# Editing a nanobody against a Mesorhizobium Uma2 family endonuclease

The target is a Uma2 family endonuclease (restriction endonuclease fold) from Mesorhizobium.

Target sequence: MNIQSRLPTTPDEFLRWNEGREGKREFVNGKVVEMMINVTRNHARIATNTLVALARRLDLARFDVGSADFGVRTPDGIRYPDVYVDHKTDASRGDDLAATEPVMLVEILSSSSYGRDFVEKLADYSKVASLRHYLILSQDDPRAWLWSRGDSSEWTGPKEIVGADEKVELQALAIALDMSELFAGIGH

Starting nanobody (VHH), numbered sequentially along the chain: QVQLVESGGGLVQAGASLRLSCAASGSISLDGVPQAGWYRQAPGKQRELVAAIIVEGGVTNYADSVKGRFTISRDRAKNMVYLQMNSLKPEDTAVYYCNFFHFEDDELELSWGQGTQVTVSS

Here is the predicted structure of the unmutated complex.
């Protein structure tokens, strides 16, 4: 019990410490950072639409697709993106608390996205070796920003994608997502 | 509204160097800009990435055609982003644009400058 009452000092300690606790937190540069727990209806709908669009197109024997409650290891610590795609490997286990080989991460803009945390998050994700796509989605209209990385390991982007008739091309996954599908049913 | 102004373009001989500068005006600080970059567009071609910098931490990316010759940098105190272009070749001839990926009025925006012409003669 005394170890569980101490604040974690490593990513692995954080993952165990955070399991089953109320609230949302990330682990950034050795510190526990409290996160907002409420999202808007648009945010929740876009997250669901994106998860479904990915799951319909990906081979789920090869990839896990999921939402915000599963951690991603980064050089700065542990983060919880809104949607993730994790490549299944021999190291993957059912009791894992974090992704083993994340290929794609999705963040949906919210009021908590503004400012310095957003800047730091982009820099942190760019250093995740397995990551091939990073997608940011607006919650107000069909707008997206995509970073991609191929075999050269150089990031390109952001590519701004605007409009319901457009597609998000995910070359590393060999799929494309329809913007109309991702933003279906959003309102004001 | 952010306005970006490029400078430093011109006509030079092959093998020469140029330094492009990008100044941000308005209320923006580079501390609030996740990423800045330089793109170029030659006549009849699409705009292509030249170099990008993730402002926090200074991680850079370069197009293969310029790697080892061009260097992107930033000066947070001066709100400036630079592109040092060495060993210029005729195929580097293009209009060069800087951009900022940033928040404006709680909206995420990708802002572009008007461009500066670089012409490299053989």
């Amino acid at each position: 019990m005394n170890i569980q009452s101490r604040l974690p000092t490593t990513p692995d300690e954080f993952l165990r410490w955070n399991e089953g606790r109320e609230g949302k937190r990330e682990f950034v540069n050795g510190k526990v950072v409290e996160m907002m727990i409420n999202v808007t209806r648009n945010h929740a709908r876009i997250a669901t639409n994106t998860l479904v669009a990915l799951a319909r197109r990906l081979d789920l024997a090869r990839f896990d697709v999921g939402s915000a409650d599963f951690g991603v290891r980064t050089p700065d610590g542990i983060r919880y993106p809104d949607v993730y795609v994790d490549h299944k490997t021999d190291a993957s286990r059912g009791d894992d608390l974090a992704a083993t080989e994340p290929v794609m991460l999705v963040e949906i803009l919210s009021s908590s996205s503004y400012g310095r945390d957003f800047v730091e998050k982009l820099a942190d994700y760019s250093k995740v070796a397995s990551l091939r796509h990073y997608l940011i989605l607006s919650q107000d209209d069909p707008r997206a920003w995509l970073w991609s990385r191929g075999d050269s390991s150089e990031w390109t982007g952001p590519k701004e994608i605007v409009g319901a008739d457009e597609k998000v091309e995910l070359q590393a996954l060999a799929i494309a997502l329809d913007m109309s599908e991702l933003f279906a049913g959003i309102g004001h | 509204q952010v306005q970006l102004v490029e400078s430093g373009g011109g006509l030079v001989q092959a093998g020469a160097s140029l330094r492009l500068s990008c100044a941000a005006s308005g209320s923006i600080s580079l501390d609030g800009v996740p990423q800045a970059g330089w793109y170029r567009q030659a006549p009849g071609k699409q705009r292509e990435l030249v170099a990008a910098i993730i402002v926090e931490g200074g991680v850079t990316n370069y197009a293969d055609s310029v790697k080892g010759r061009f260097t992107i940098s930033r000066d947070r105190a001066k709100n400036m982003v630079y592109l040092q272009m060495n060993s210029l070749k005729p195929e580097d001839t293009a209009v060069y644009y800087c951009n900022f990926f940033h928040f404006e009025d709680d909206e995420l925006e990708l802002s572009w400058g008007q461009g500066t012409q670089v012409t490299v003669s053989s």

Every structure and binding outcome here comes from computation, and none from experiment.

## F101Y and D106G

With F101Y and D106G together in CDR3, predicted binding is reduced relative to the starting design, which serves as the first template. In that template, binder F101 lies against a hydrophobic patch formed by target F118, I136, W145, W147 and P158. Binder D106 rests on target Y114 and makes a backbone hydrogen bond to it.

The variant has no reliable bound structure, so any explanation is an inference. Tyrosine may bring a hydroxyl into greasy surroundings, and glycine may loosen the loop. Either edit could be responsible, and neither is kept.

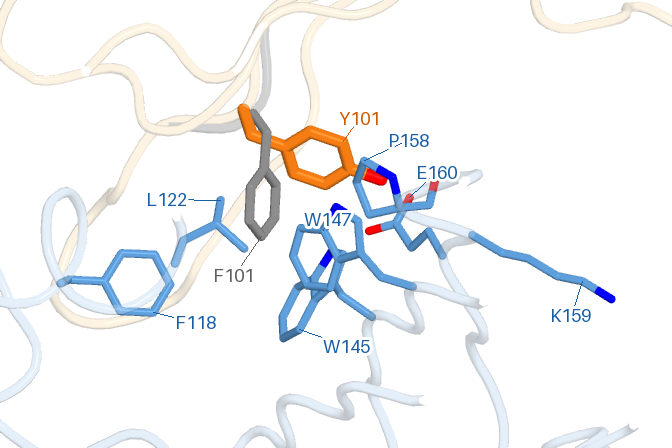
F101Y near target F118, W145, W147 and P158, with the old side chain in gray, the new one in orange and target residues in blue. These views use one predicted model apiece and draw its polar contacts as dashes; the discussion ignores those that don't recur across predictions.

## D106F

The single CDR3 edit D106F scores below the template. A phenylalanine beside target Y114 might seem a natural stacking partner, and a backbone hydrogen bond does not in principle require aspartate. However, the variant cannot be placed on the target with confidence, so there is no evidence of a stack. Aspartate often favors tight turns, and it may help the loop present its backbone to the target. D106 stays.

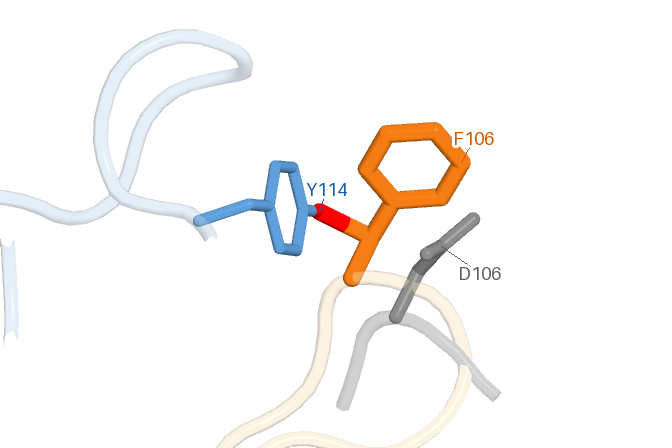
D106F beside target Y114.

## F103I and D106F

Combining F103I with D106F, both in CDR3, is expected to give a weaker binder than the template. Binder F103 normally sits against two target rings, Y114 and F118, and the shorter, branched isoleucine cannot offer them the same flat face.

The modelled complex is too uncertain to show new contacts. Since D106F already lowers predicted binding alone, this result says little about isoleucine itself. Both edits are dropped.

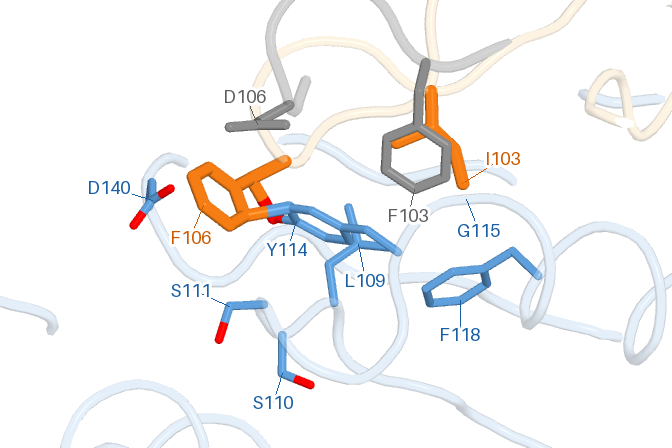
F103I and D106F with target residues including L109, Y114, G115 and F118.

## L108W

L108W, further along CDR3, sharply reduces predicted binding. The template's leucine fits among target L109, F118 and W145, an environment well suited to an aliphatic side chain. Tryptophan is also hydrophobic, but it is much larger and more rigid. No dependable binding mode emerges for this variant, and a reasonable guess is that the indole does not fit the available space. The leucine is retained.

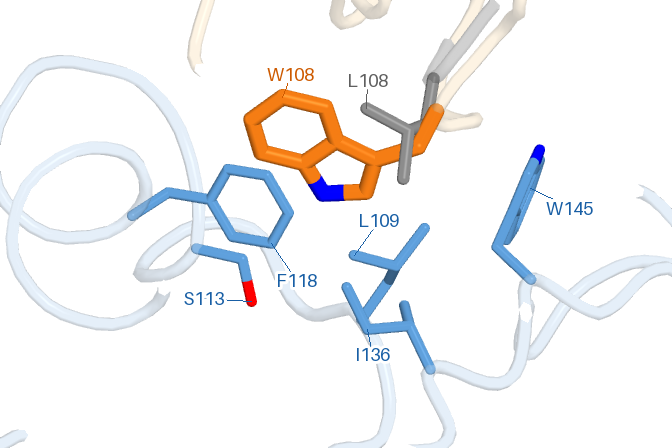
L108W among target L109, F118, I136 and W145.

## F103N

Changing CDR3 with F103N alone is expected to hurt. Whereas phenylalanine touches both target Y114 and F118, asparagine keeps only the Y114 contact. Elsewhere, binder E56 stops packing against target E120.

The likeliest cost is the missing contact with target F118, since a small polar amide is a poor substitute for a ring lying against another ring. The template remains the starting design.

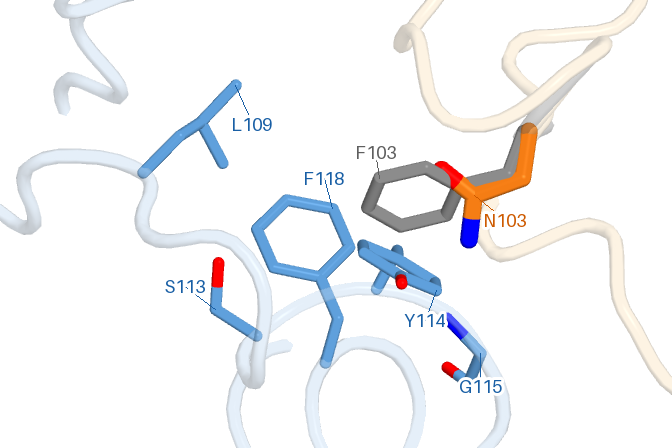
F103N next to target Y114, G115 and F118.

## G32D

With G32D in CDR1, predicted binding is improved. The glycine only grazes target V119, and the aspartate makes no consistent target contact, so direct interactions do not explain the gain.

The differences appear elsewhere. Binder framework residue Y39 gains a hydrogen bond to the backbone of target G157, and binder F103 now reaches target G115. Binder R76 is no longer close to the like-charged target R116, while binder E56 loses its contact with target A123. Replacing a flexible glycine may reshape CDR1 and adjust how the nanobody sits. This variant becomes the template.

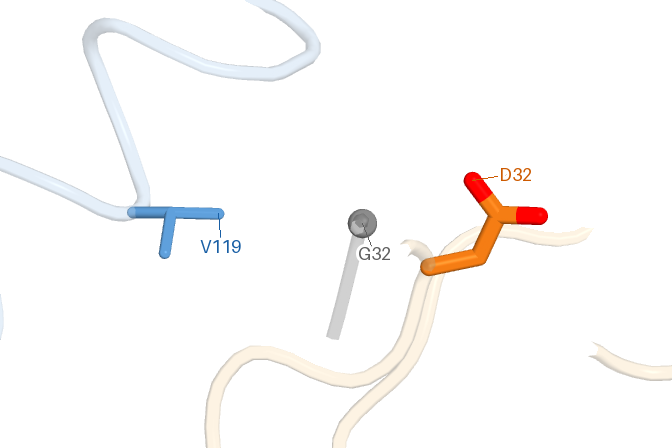
G32D with target V119.

## N61W

N61W in CDR2 scores far below the template carrying G32D. In this template, binder N61 makes only glancing contact with target E154 and W155, which lie in a loop. A tryptophan could in principle reach further, but the variant's position on the target is unresolved. Its bulk may be hard to accommodate with the nanobody seated this way, although the contacts do not establish that. The edit is set aside.

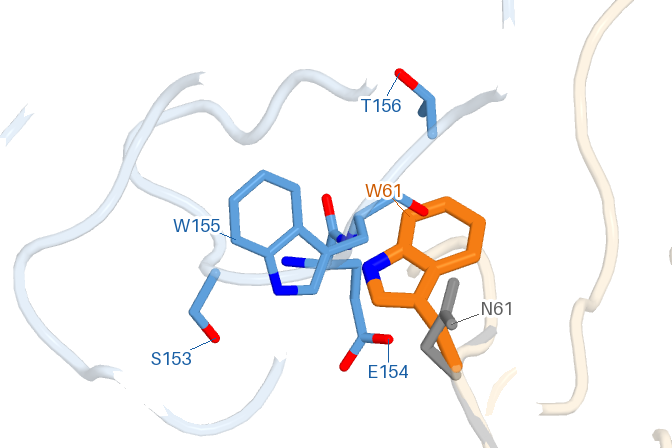
N61W alongside target S153, E154, W155 and T156.

## I54L and G57I

The CDR2 pair I54L and G57I is expected to make a stronger binder. Binder I54 touches target A123, and leucine extends that contact to target L122. Binder G57 has no lasting contact, whereas isoleucine settles on target V119. All three target residues are nonpolar and lie on one helix, so covering them with aliphatic side chains is a plausible source of the gain.

Binder N61 also recovers the hydrogen bond to the backbone of target W155 that it has in the starting design. On the other side of the balance, binder D64 approaches the like-charged target E154, and binder E56, K67 and F103 lose packing against target V119, E154 and G115, respectively. The two edits cannot be credited separately, and both join G32D in the template.

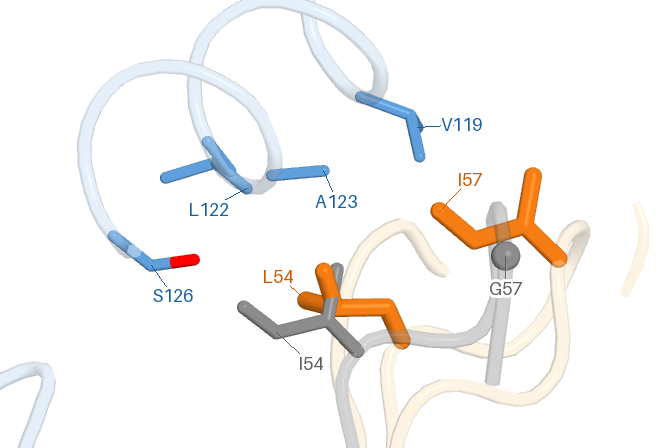
I54L and G57I with target V119, L122, A123 and S126.

## F101L and L108N

Predicted binding falls steeply when CDR3 carries F101L and L108N. In the template, binder F101 contacts target F118, W145, W147 and P158. Binder L108 contacts target L109, F118 and W145, and makes a backbone hydrogen bond to target R143.

These side chains therefore share one hydrophobic patch, and the edits shrink one while making the other polar. That probably leaves the patch poorly covered, but there is no trustworthy structure to confirm it or apportion the loss. Neither edit is carried forward.

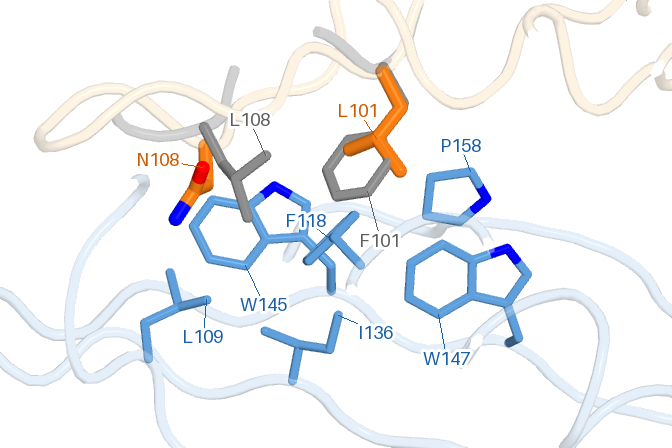
F101L and L108N near target L109, F118, W145, W147 and P158.

## L108F

L108F in CDR3 is expected to hurt badly. Phenylalanine preserves the hydrophobic character of the leucine that meets target L109, F118 and W145, yet the variant finds no convincing placement. Together with L108W, this suggests that aromatic neighbors on the target do not necessarily call for an aromatic partner. The space between them may suit a compact, forked side chain better than a flat ring. The template keeps L108.

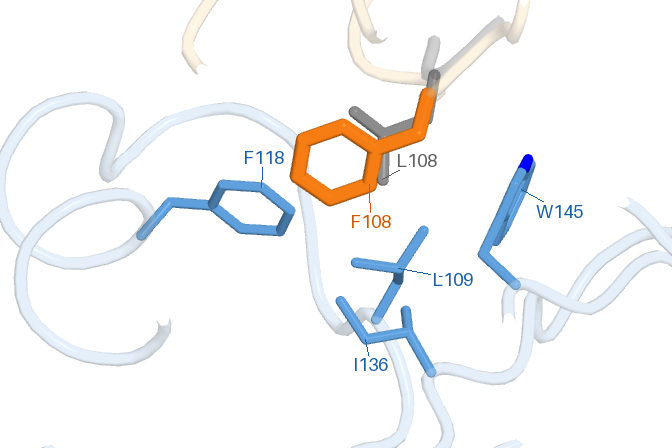
L108F with target L109, F118, I136 and W145.

## F103L and L110P

The variant with F103L and L110P, both in CDR3, is expected to be a much weaker binder. In the current template, binder F103 leans on target F118, and binder L110 lies against target P158 and E160.

The new contacts cannot be read with any confidence. Leucine at 103 gives up an aromatic face, while proline at 110 removes a backbone NH and restricts the chain, which could distort the base of CDR3. Either or both may matter, and the pair is discarded.

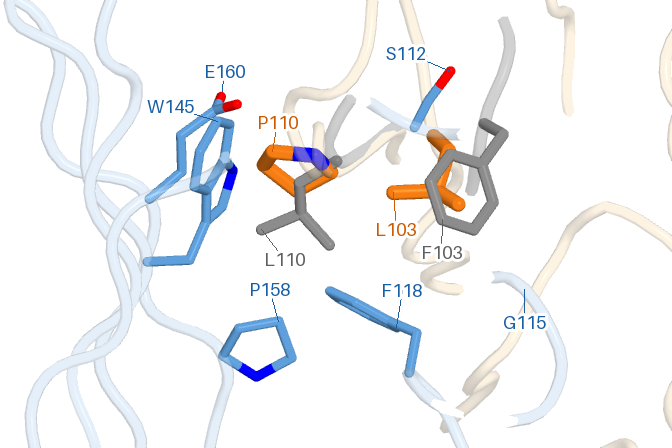
F103L and L110P with target F118, W145, P158 and E160.

## N61W

On the template carrying G32D, I54L and G57I, the CDR2 edit N61W improves predicted binding. Here binder N61 already hydrogen bonds to the backbone of target W155. Tryptophan also makes a hydrogen bond to that backbone, and adds packing against target E154 and W155, as suits a broad ring with a donor NH. Binder L54 gains contact with target V119, and binder D64 is no longer close to the negative charge of target E154.

The same edit scores far below its template before I54L and G57I are present. Those edits may position CDR2 so that the indole has a surface to lie on, which would explain why the outcome depends on the background. W61 enters the template.

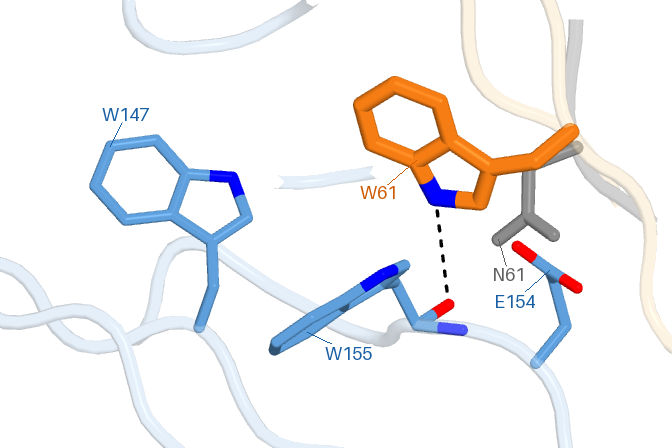
N61W beside target W147, E154 and W155.

## L108V

Shortening the CDR3 side chain with L108V greatly reduces predicted binding. Valine still touches target L109 and W145, but both the contact with target F118 and the backbone hydrogen bond to target R143 disappear.

Valine is one carbon smaller and branches next to the backbone, so it may lack reach and also shift the main chain. With tryptophan and phenylalanine faring poorly too, this position seems to need leucine's particular size and shape. The edit is not kept.

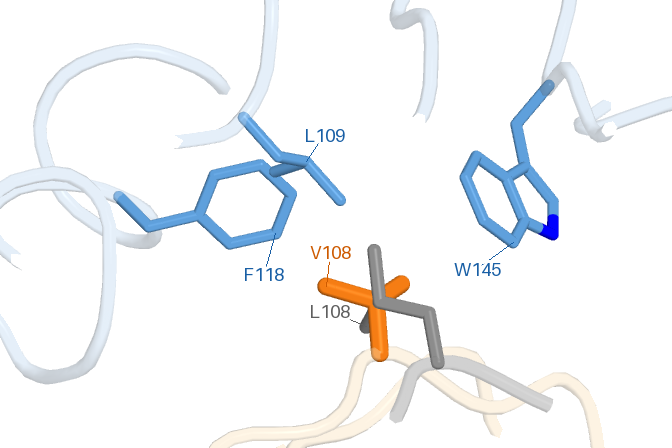
L108V among target L109, F118 and W145.

## P34F

P34F in CDR1 scores far below the template. Proline sits against target F118 and V119, and phenylalanine keeps both partners while adding target Y114 and G115.

Meanwhile, CDR3 loses ground. Binder F103 comes off target F118, and binder D106 loses both its packing and its backbone hydrogen bond with target Y114. The new ring appears to compete with CDR3 for the same surface, so extra contacts at an edited position can be misleading. P34 stays.

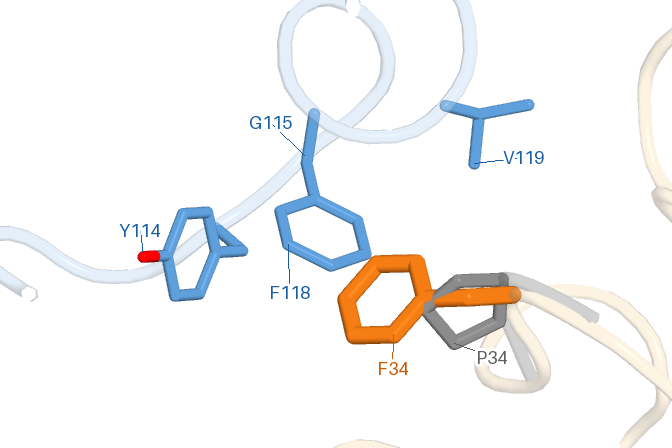
P34F with target Y114, G115, F118 and V119.

## Q35S and I57F

Pairing Q35S in CDR1 with I57F in CDR2 causes a large drop in predicted binding. Binder Q35 hydrogen bonds to target W147 and the backbone of target G157. The shorter serine makes neither bond and merely brushes target V119 and L122.

The nanobody also moves on the target. Binder residue 57 leaves target V119 for W145, P158 and E160, binder P34 and F101 both lose target F118, and binder L54 loses target V119. Removing the glutamine's bonds may free the binder to slide, or the new ring may favor another site. The two effects cannot be separated, and both edits are rejected.

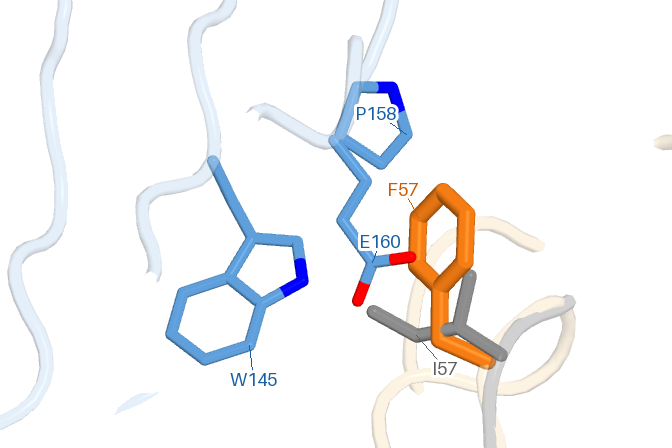
I57F near target W145, P158 and E160.

## W61V and F101L

W61V in CDR2 together with F101L in CDR3 is expected to weaken binding severely. Binder W61 covers target E154 and W155 and hydrogen bonds to the latter's backbone, while binder F101 spans target F118, W145, W147 and P158.

Both edits trade a ring for a smaller aliphatic group, and no credible complex is obtained. Lost packing is a likely cause, but F101L is never tested alone, so its share is unknown. The template stands.

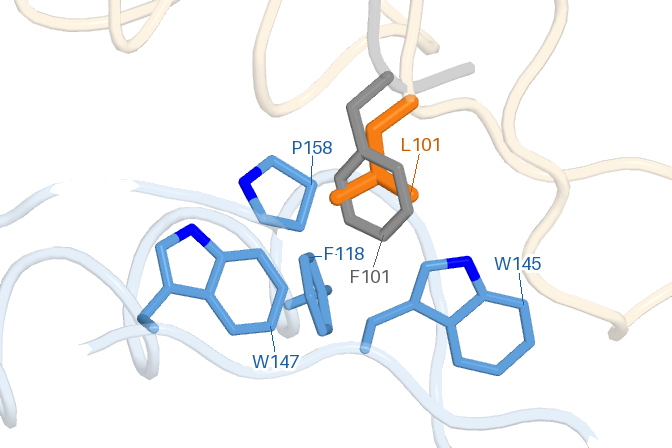
F101L with target F118, W145, W147 and P158.

## The final design and what this target wants

The best design carries G32D, I54L, G57I and N61W. It scores far above the starting nanobody, and its interface is predicted with confidence.

Final sequence: QVQLVESGGGLVQAGASLRLSCAASGSISLDDVPQAGWYRQAPGKQRELVAAILVEIGVTWYADSVKGRFTISRDRAKNMVYLQMNSLKPEDTAVYYCNFFHFEDDELELSWGQGTQVTVSS

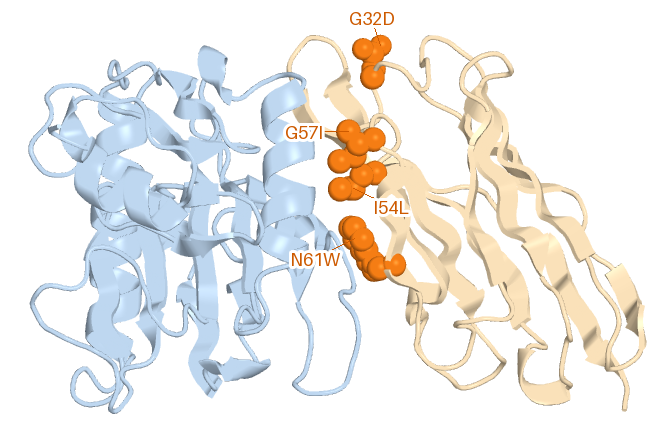
The whole final complex, with the target in pale blue, the binder in pale orange and the side chains from G32D, I54L, G57I and N61W as orange spheres.

The predictions favor a closely fitted hydrophobic CDR3 over the patch around target F118 and W145. Leucine at binder position 108 is the clearest preference, and F103 is favored over a small polar residue. Binder D106 supplies a backbone hydrogen bond to target Y114. Binder F101 and L110 extend the packing toward target P158 and look worth keeping, though they are only altered in pairs of edits.

On the helix bearing target V119, L122 and A123, the predictions favor a compact P34 and the aliphatic pair L54 and I57 in the binder. The target loop from E154 to G157 offers backbone groups, which binder Q35, Y39 and W61 meet with hydrogen bonds, while binder L49 rests on target T156. Tryptophan at binder position 61 is favored only once L54 and I57 are present, and aspartate at 32 seems to help indirectly.

The predictions argue against rings or valine at binder position 108, and against phenylalanine at 34 or 106. Less directly, they caution against shortening binder Q35 or putting proline at 110. Added bulk is expected to help where it covers free target surface, and to hurt where it displaces contacts that CDR3 already makes.